A phenylalanine on a loop of the target, beside helices bearing aliphatic and small polar side chains, was the most distinctive residue of the binding site. The target was a retrotransposon Copia-like N-terminal domain-containing protein from Escallonia rubra, and the binder was a 116-residue nanobody.

Target sequence: MVTVASSPSSTSCGTNFLPNNENHFPSIKLTRTNYLYWRTQLMPFLHDHSLFGYLDGSIPSPPTELPLEEGQTQPKPNPEFKLWQEKDQILMSLLISSLTDEVSPLLVDASTSREIWDSLSTALLSVSLYSSPKAGGSEC

Starting nanobody: QVQLQESGGGLVQPGGSLRLSCAASGDVSSIFVMGWYRQSPGKQRELVATIGSDGYASHVYSVKGRFTISRENAKNAWYLQMNSLKPEDTGVYYCHAVTRRLRPSWGQGTQVTVSS

Structure prediction before any mutation:
């Protein structure tokens, strides 16, 4: 936890805590033993930005092409897919950026944020539930 | 608001090395995460590596130990050092930036070809 210069949960460490109603993407990094804590820290951000649906499948990928209309010989690209993909790629980048090197090898050929999320859940949930020592860090 | 320009691609033999560069301009201070993606012909663009504003780098498994993402703050530049290149690394490599307001920016791409 050296990266936590100034964890604001110890807000009494100083007077520099800024009021903030926006949820920020958390600085916590995913290790082999902190999956449940890491997930809990991400949930407010994911809900505040309406991103969790990409991870749980309630906002599924649209078709990549529109259905053929009468008189057309070629399908047209679906603009809904392009918009969806843009959001999904942002989320993929954010999730990967939060991984430590010890957990990166657990990802297998994921091409969507949901595939990343499911791979991490599959690999780490049971380990986190059964790990005895909790990862600890320095406090302010 | 953020403009990205890649460079450094080219043709290289298997086992060789390349260093890709991404120069950022515009509202660079708003960048929260930088990443490199690559796209082989006929495939979807896939994430290769990321580096956060705190400097922490992460790489996907297929490139771990061979590729290294890094940053040079003084030049607003990001790099992908690619060593031990394999033919499956062939593709167009894109620099990708995400701001703290979750606004993405993409570069134009630079071609990397690994072949004998």
């Amino acid at each position: 936890m050296v990266t936590v210069a100034s964890s604001p949960s110890s807000t009494s460490c100083g007077t520099n805590f800024l009021p903030n109603n926006e949820n920020h993407f958390p600085s916590i990094k995913l290790t082999r033993t902190n999956y449940l804590y890491w997930r809990t820290q991400l949930m407010p951000f994911l809900h505040d930005h309406s991103l969790f649906g990409y991870l749980d499948g309630s906002i599924p990928s649209p078709p990549t092409e529109l259905p053929l209309e009468e008189g057309q010989t070629q399908p047209k690209p679906n603009p809904e897919f392009k918009l969806w993909q843009e959001k999904d790629q942002i989320l993929m980048s954010l999730l990967i950026s939060s991984l430590t090197d010890e957990v990166s090898p657990l990802l297998v050929d994921a091409s969507t944020s949901r595939e990343i999320w499911d791979s991490l859940s599959t690999a780490l949930l049971s380990v986190s539930l059964y790990s005895s020592p909790k990862a600890g860090g320095s406090e302010c | 608001q953020v403009q990205l320009q890649e460079s450094g691609g080219g043709l290289v033999q298997p086992g060789g090395s390349l260093r890709l560069s991404c120069a950022a301009s515009g509202d660079v201070s708003s960048i929260f995460v930088m990443g490199w993606y690559r796209q082989s012909p006929g495939k979807q663009r896939e994430l290769v590596a990321t580096i956060g504003s705190d400097g922490y780098a992460s790489h996907v498994y297929s490139v771990k130990g061979r590729f290294t993402i890094s940053r040079e703050n003084a030049k607003n530049a990001w790099y992908l050092q690619m060593n031990s290149l394999k033919p499956e690394d062939t593709g167009v490599y894109y620099c990708h930036a995400v701001t703290r307001r979750l606004r993405p920016s993409w570069g134009q791409g630079t071609q990397v070809t690994v072949s004998s």

All structures and binding outcomes were computed by a predictive model, not measured. Residues were numbered sequentially along each chain, not by an antibody scheme.

The starting design met that phenylalanine, target F25, through CDR1. Its CDR2 lay against target K29 and I96 to T100, its CDR3 covered target F45, H49 and I90, and its framework also made contact. Each mutant was made from the best design so far, the incumbent, and its mutations were kept only if it improved on that design.

## Mutant 1: F32Y

The F32Y mutant was predicted to bind the target worse. In CDR1, F32 had rested against target F25 and L94. The tyrosine instead met target M92 and hydrogen-bonded to the backbone of target S111, with the nanobody docked differently. The original nonpolar patch may have accommodated a hydroxyl poorly.

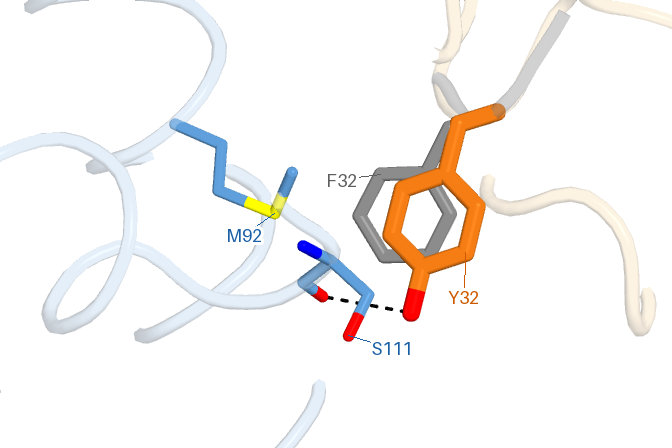
F32Y with target M92 and S111, the old binder laid onto the new pose (old side chain gray, new one orange, target residues blue). The close-ups each come from a single predicted structure, whose polar contacts are dashed; a bond that most other predictions lack is treated as absent in the text.

## Mutant 2: S58D

Built from the incumbent, S58D was by far the weaker binder in the prediction. The CDR2 serine had hydrogen-bonded to the backbone of target I96 and L99, whereas the mutant could not be placed reliably. Aspartate probably could not replace the hydroxyl as a donor to backbone carbonyls.

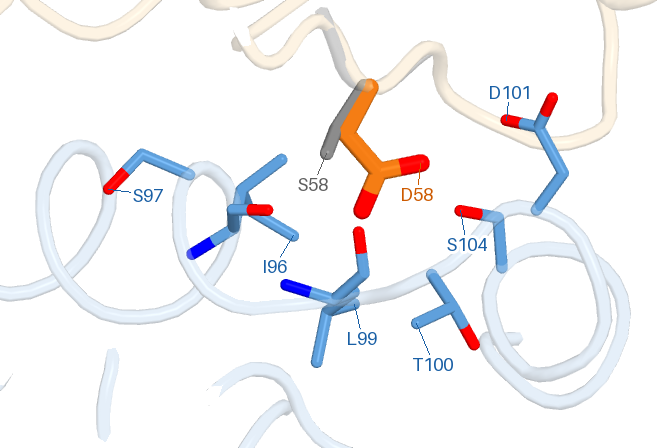
S58D laid onto the earlier pose, with target I96, S97, L99 and D101.

## Mutant 3: V98M

Under V98M, predicted affinity moved sharply downward. The CDR3 valine had sat against target I90, and no dependable complex emerged with methionine. The longer side chain may not have fitted against the helix.

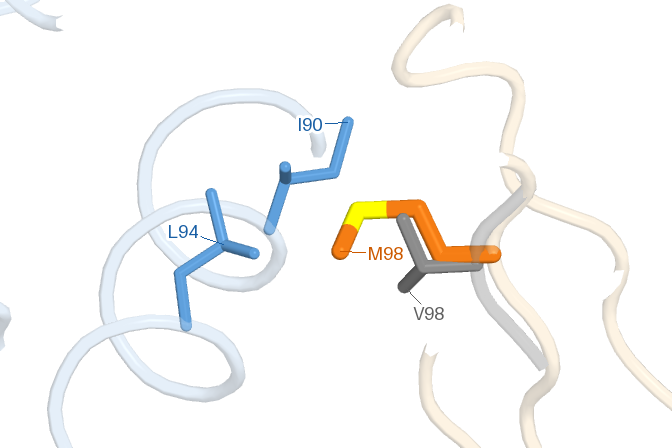
V98M with target I90 and L94.

## Mutant 4: D54K, Y56L, V98P

When D54K, Y56L and V98P were introduced together, expected affinity fell steeply. Binder D54 had formed a salt bridge with target K29, binder Y56 had lain against target K29 and T100, and binder V98 had touched target I90. The mutant's docking was uncertain, and the effects of charge reversal, ring loss and proline could not be separated.

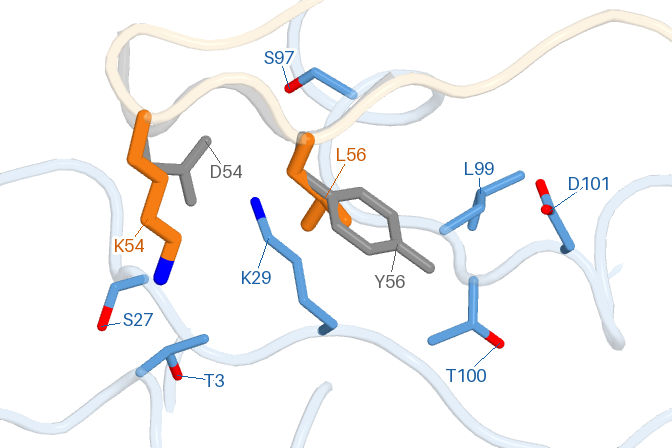
Y56L and D54K laid onto the earlier pose, with target K29, L99 and T100.

## Mutant 5: F32S

Upon F32S, the modelled complex formed less readily. The nanobody adopted another orientation, in which the serine only grazed target M92. Serine was presumably too small and polar to cover target F25 and L94 as phenylalanine had.

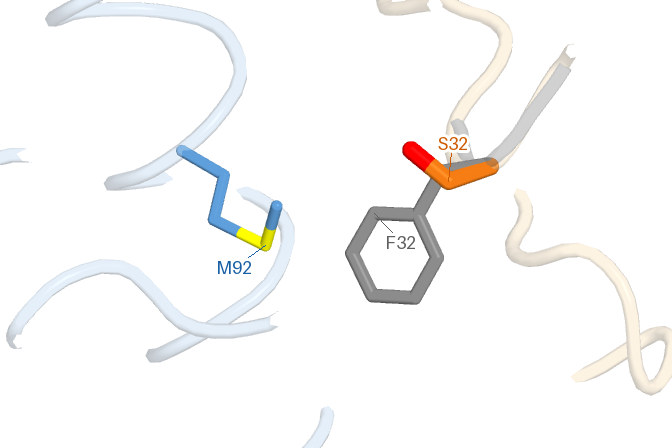
F32S with target M92, the old binder laid onto the new pose.

## Mutant 6: R101N, L102I, P104N

The mutant combining R101N, L102I and P104N was predicted to bind far worse. In CDR3, R101 had lacked a stable partner, L102 had contacted target F45, H49 and I90, and P104 had contacted target E86 and I90. No binding mode was well defined afterward, and no single mutation could be blamed.

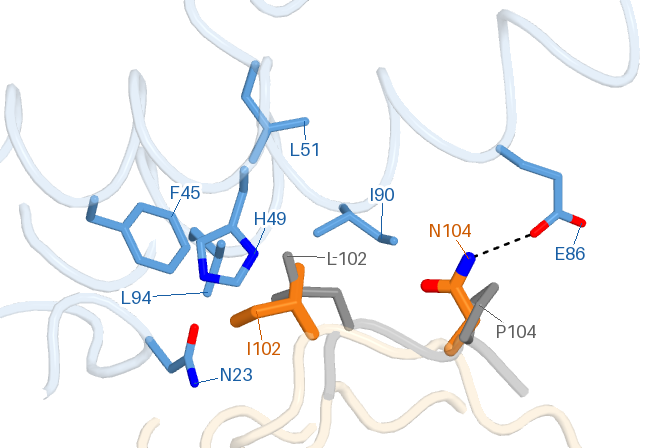
L102I and P104N with target F45, H49, E86 and I90.

## Mutant 7: F32P

Derived from the incumbent, F32P was computed to be much the weaker binder. It had no reliable position on the target. Proline removed the ring that had met target F25 and L94, and may also have distorted CDR1.

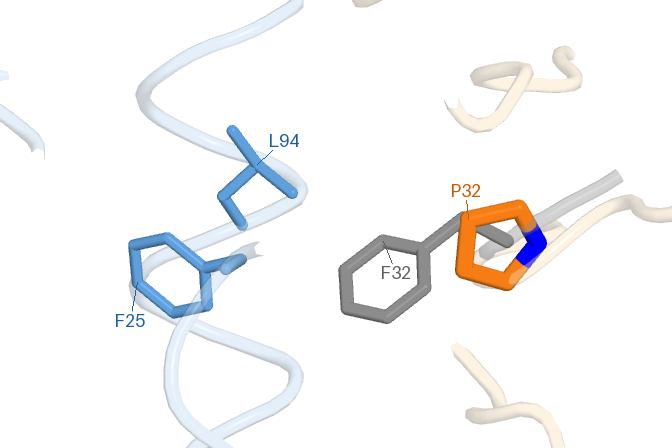
F32P with target F25 and L94.

## Mutant 8: D54E

Under D54E, modelled affinity moved downward. The salt bridge from CDR2 to target K29 disappeared as the nanobody docked differently, leaving the glutamate brushing target F81 and Q85. Because the charge was conserved, side-chain length appeared to matter.

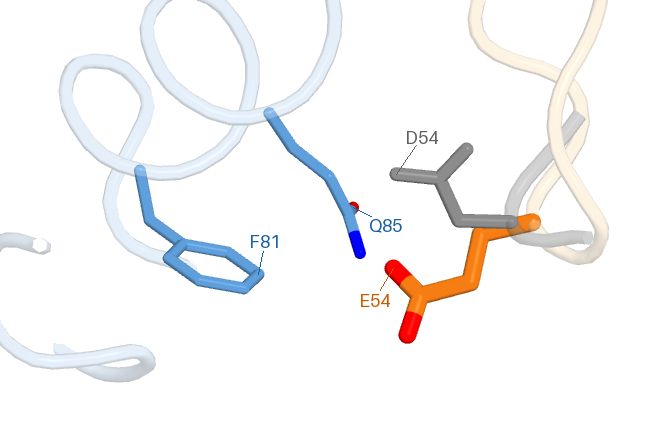
D54E with target F81 and Q85, the old binder laid onto the new pose.

## Mutant 9: D54T

When D54T was put into the binder, predicted affinity fell markedly. Neutral threonine could not reproduce the salt bridge to target K29, and no credible arrangement was found. In this incumbent, the position seemed to favor a short acidic side chain.

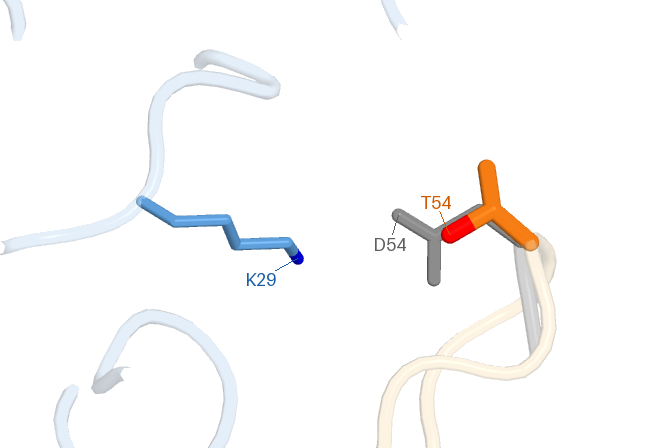
D54T laid onto the earlier pose, with target K29.

## Mutant 10: F32L, S58G, P104H

With F32L, S58G and P104H, the complex was expected to form less readily. Binder L32 retained target L94 but not F25, and binder G58 lost the serine's hydrogen bonds. Binder H104 still met target E86 and I90. Elsewhere, binder V33 reached target S93 and binder L102 left target I90. Any of these losses could have contributed.

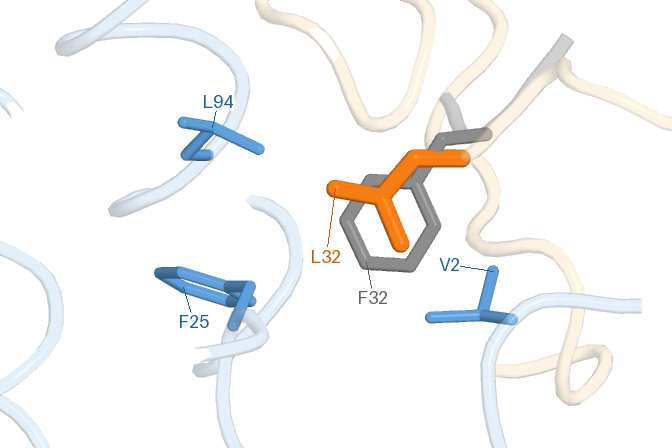
F32L with target V2, F25 and L94.

## Mutant 11: R101E

The R101E mutant was predicted to bind better, and it replaced the starting design as the incumbent. Neither arginine nor glutamate made a persistent target contact from this CDR3 position, so the contacts did not explain the gain.

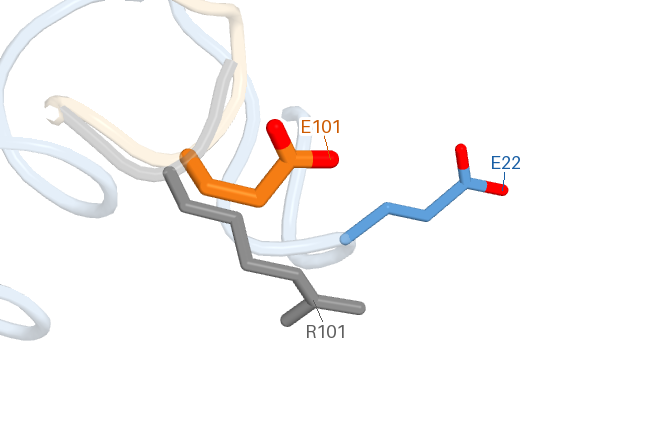
R101E with target E22.

## Mutant 12: G52R

Built on R101E, the G52R mutant was the stronger predicted binder and became the incumbent. The CDR2 glycine had made no lasting contact. Arginine lay against target F25 and S97, hydrogen-bonding to the S97 side chain and to the backbone of target P26 and S97.

Binder Y56 gained a hydrogen bond to the backbone of target L99 but left target T100, and binder T50 left target S93. The new interactions apparently outweighed both the like charge of nearby target K29 and the loss of that lysine's salt bridge with binder D54.

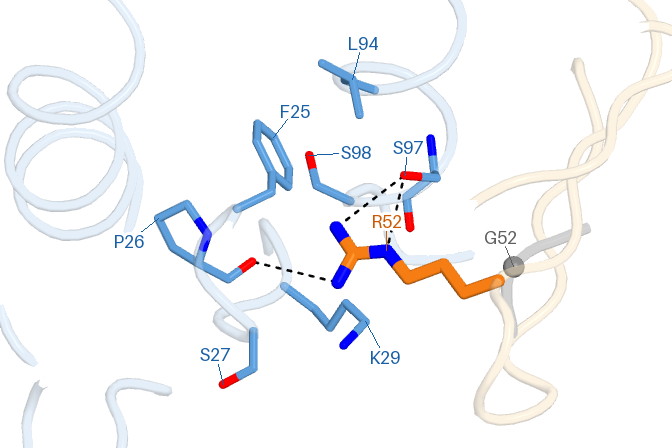
G52R with target F25, P26, K29 and S97.

## Mutant 13: P104D

Under P104D, computed affinity hardly moved, and the incumbent stood. The CDR3 aspartate kept the proline's contact with target I90 but put a negative charge near target E86. Any repulsion seemed to cost little.

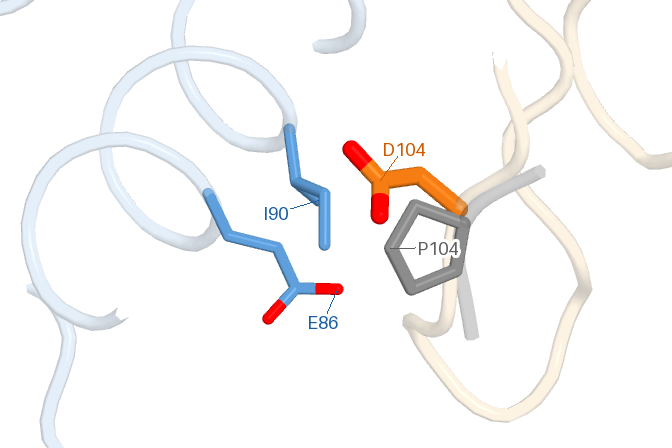
P104D with target E86 and I90.

## Mutant 14: V98S

When V98S was introduced, predicted affinity fell greatly. Serine made only glancing contact with target I90, and binder Y37 and H96 both lost their hydrogen bonds to target S93. New contacts, including a salt bridge from binder K64 to target D101, did not compensate. With methionine also disfavored, valine's compact nonpolar shape probably seated this part of the interface.

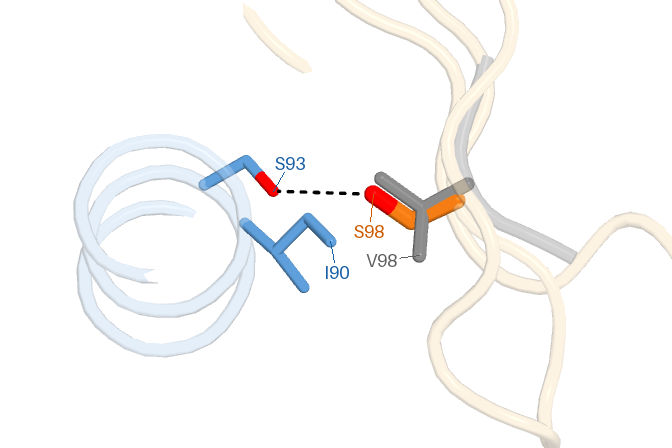
V98S with target I90 and S93.

## Mutant 15: T50F

Upon T50F, the modelled complex formed far less readily. The CDR2 threonine had touched target I96 and S97, while phenylalanine kept only the former and the nanobody shifted. Binder Y56 gained contacts with target T100 and D101, but binder Y37 lost its hydrogen bond to target Q89, and binder R52 lost target F25 and P26. The ring was likely too bulky.

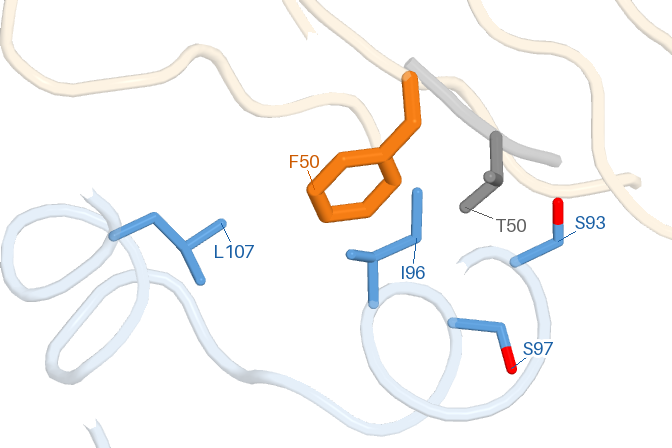
T50F with target S93, I96, S97 and L107.

## Mutant 16: R100K, L102Y, P104S

The mutant carrying R100K, L102Y and P104S was predicted to bind better, and all three mutations were kept. Binder Y102 retained target F45 and H49, exchanged target I90 for H24, F25 and L94, and hydrogen-bonded to the target F25 backbone. Binder K100 lost the arginine's backbone hydrogen bond to target N23, binder S104 kept target I90 but not E86, and binder H96 gained target Q89. Tyrosine plausibly suited this aromatic cluster, although its contribution was not isolated.

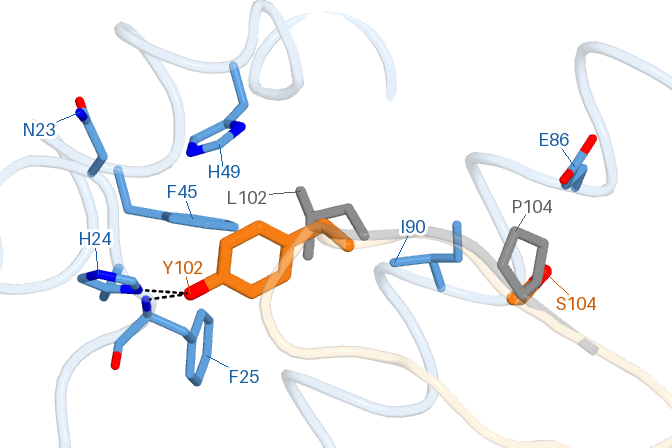
L102Y and P104S with target H24, F25, F45, H49 and I90.

## Mutant 17: Y102P

Made from the new incumbent, Y102P was predicted to be neither clearly stronger nor weaker, and was not kept. Proline contacted target F45, H49 and I90, giving up target H24, F25 and L94. Meanwhile, binder R52 gained target S27 and K29, and binder V98 reached target L94. These adjustments may have offset the lost ring, which was apparently dispensable.

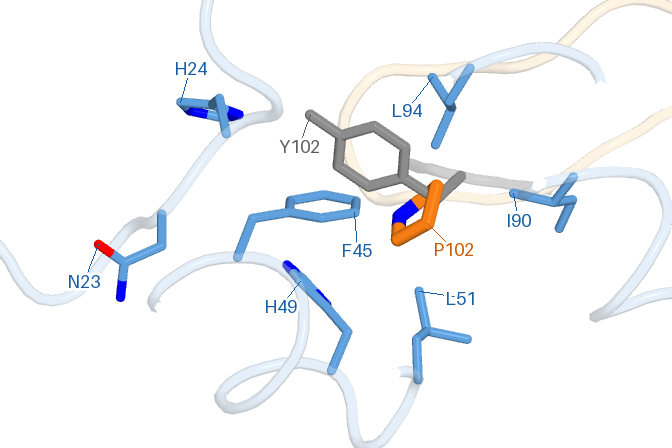
Y102P with target H24, F45, H49, I90 and L94.

## The final design and the target's preferences

The best design was mutant 16, carrying G52R, R100K, R101E, L102Y and P104S. It was predicted to bind far better than the starting nanobody, with a confidently modelled interface.

Final sequence: QVQLQESGGGLVQPGGSLRLSCAASGDVSSIFVMGWYRQSPGKQRELVATIRSDGYASHVYSVKGRFTISRENAKNAWYLQMNSLKPEDTGVYYCHAVTKEYRSSWGQGTQVTVSS

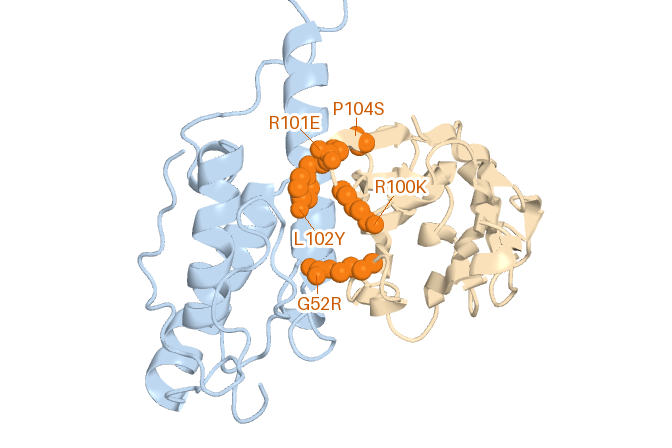
The whole final complex, with the target pale blue, the binder pale orange and side chains that differ from the start as orange spheres.

The predictions favored closely fitted nonpolar contacts: phenylalanine at binder position 32 against target F25 and L94, and valine at binder position 98 against target I90. Hydrogen bonds accompanied these, from binder R52 to target P26 and S97, from binder Y56 and S58 to the target backbone around L99, and from binder Y37 and H96 to target S93. Framework residues L47, Y61 and W106 added packing but, like Y37 and H96, were never varied.

Parts of CDR3 were more permissive. Position 102 accepted tyrosine or proline against target F45 and H49, position 104 accepted proline, aspartate or serine beside target I90, and position 101 favored glutamate over arginine without a steady contact.

The predictions disfavored a bulky ring at binder position 50, aspartate at 58, a longer or polar side chain at 98, and tyrosine, serine or proline at 32. They also favored keeping binder D54, although it was tested only before G52R, while its salt bridge to target K29 was still present.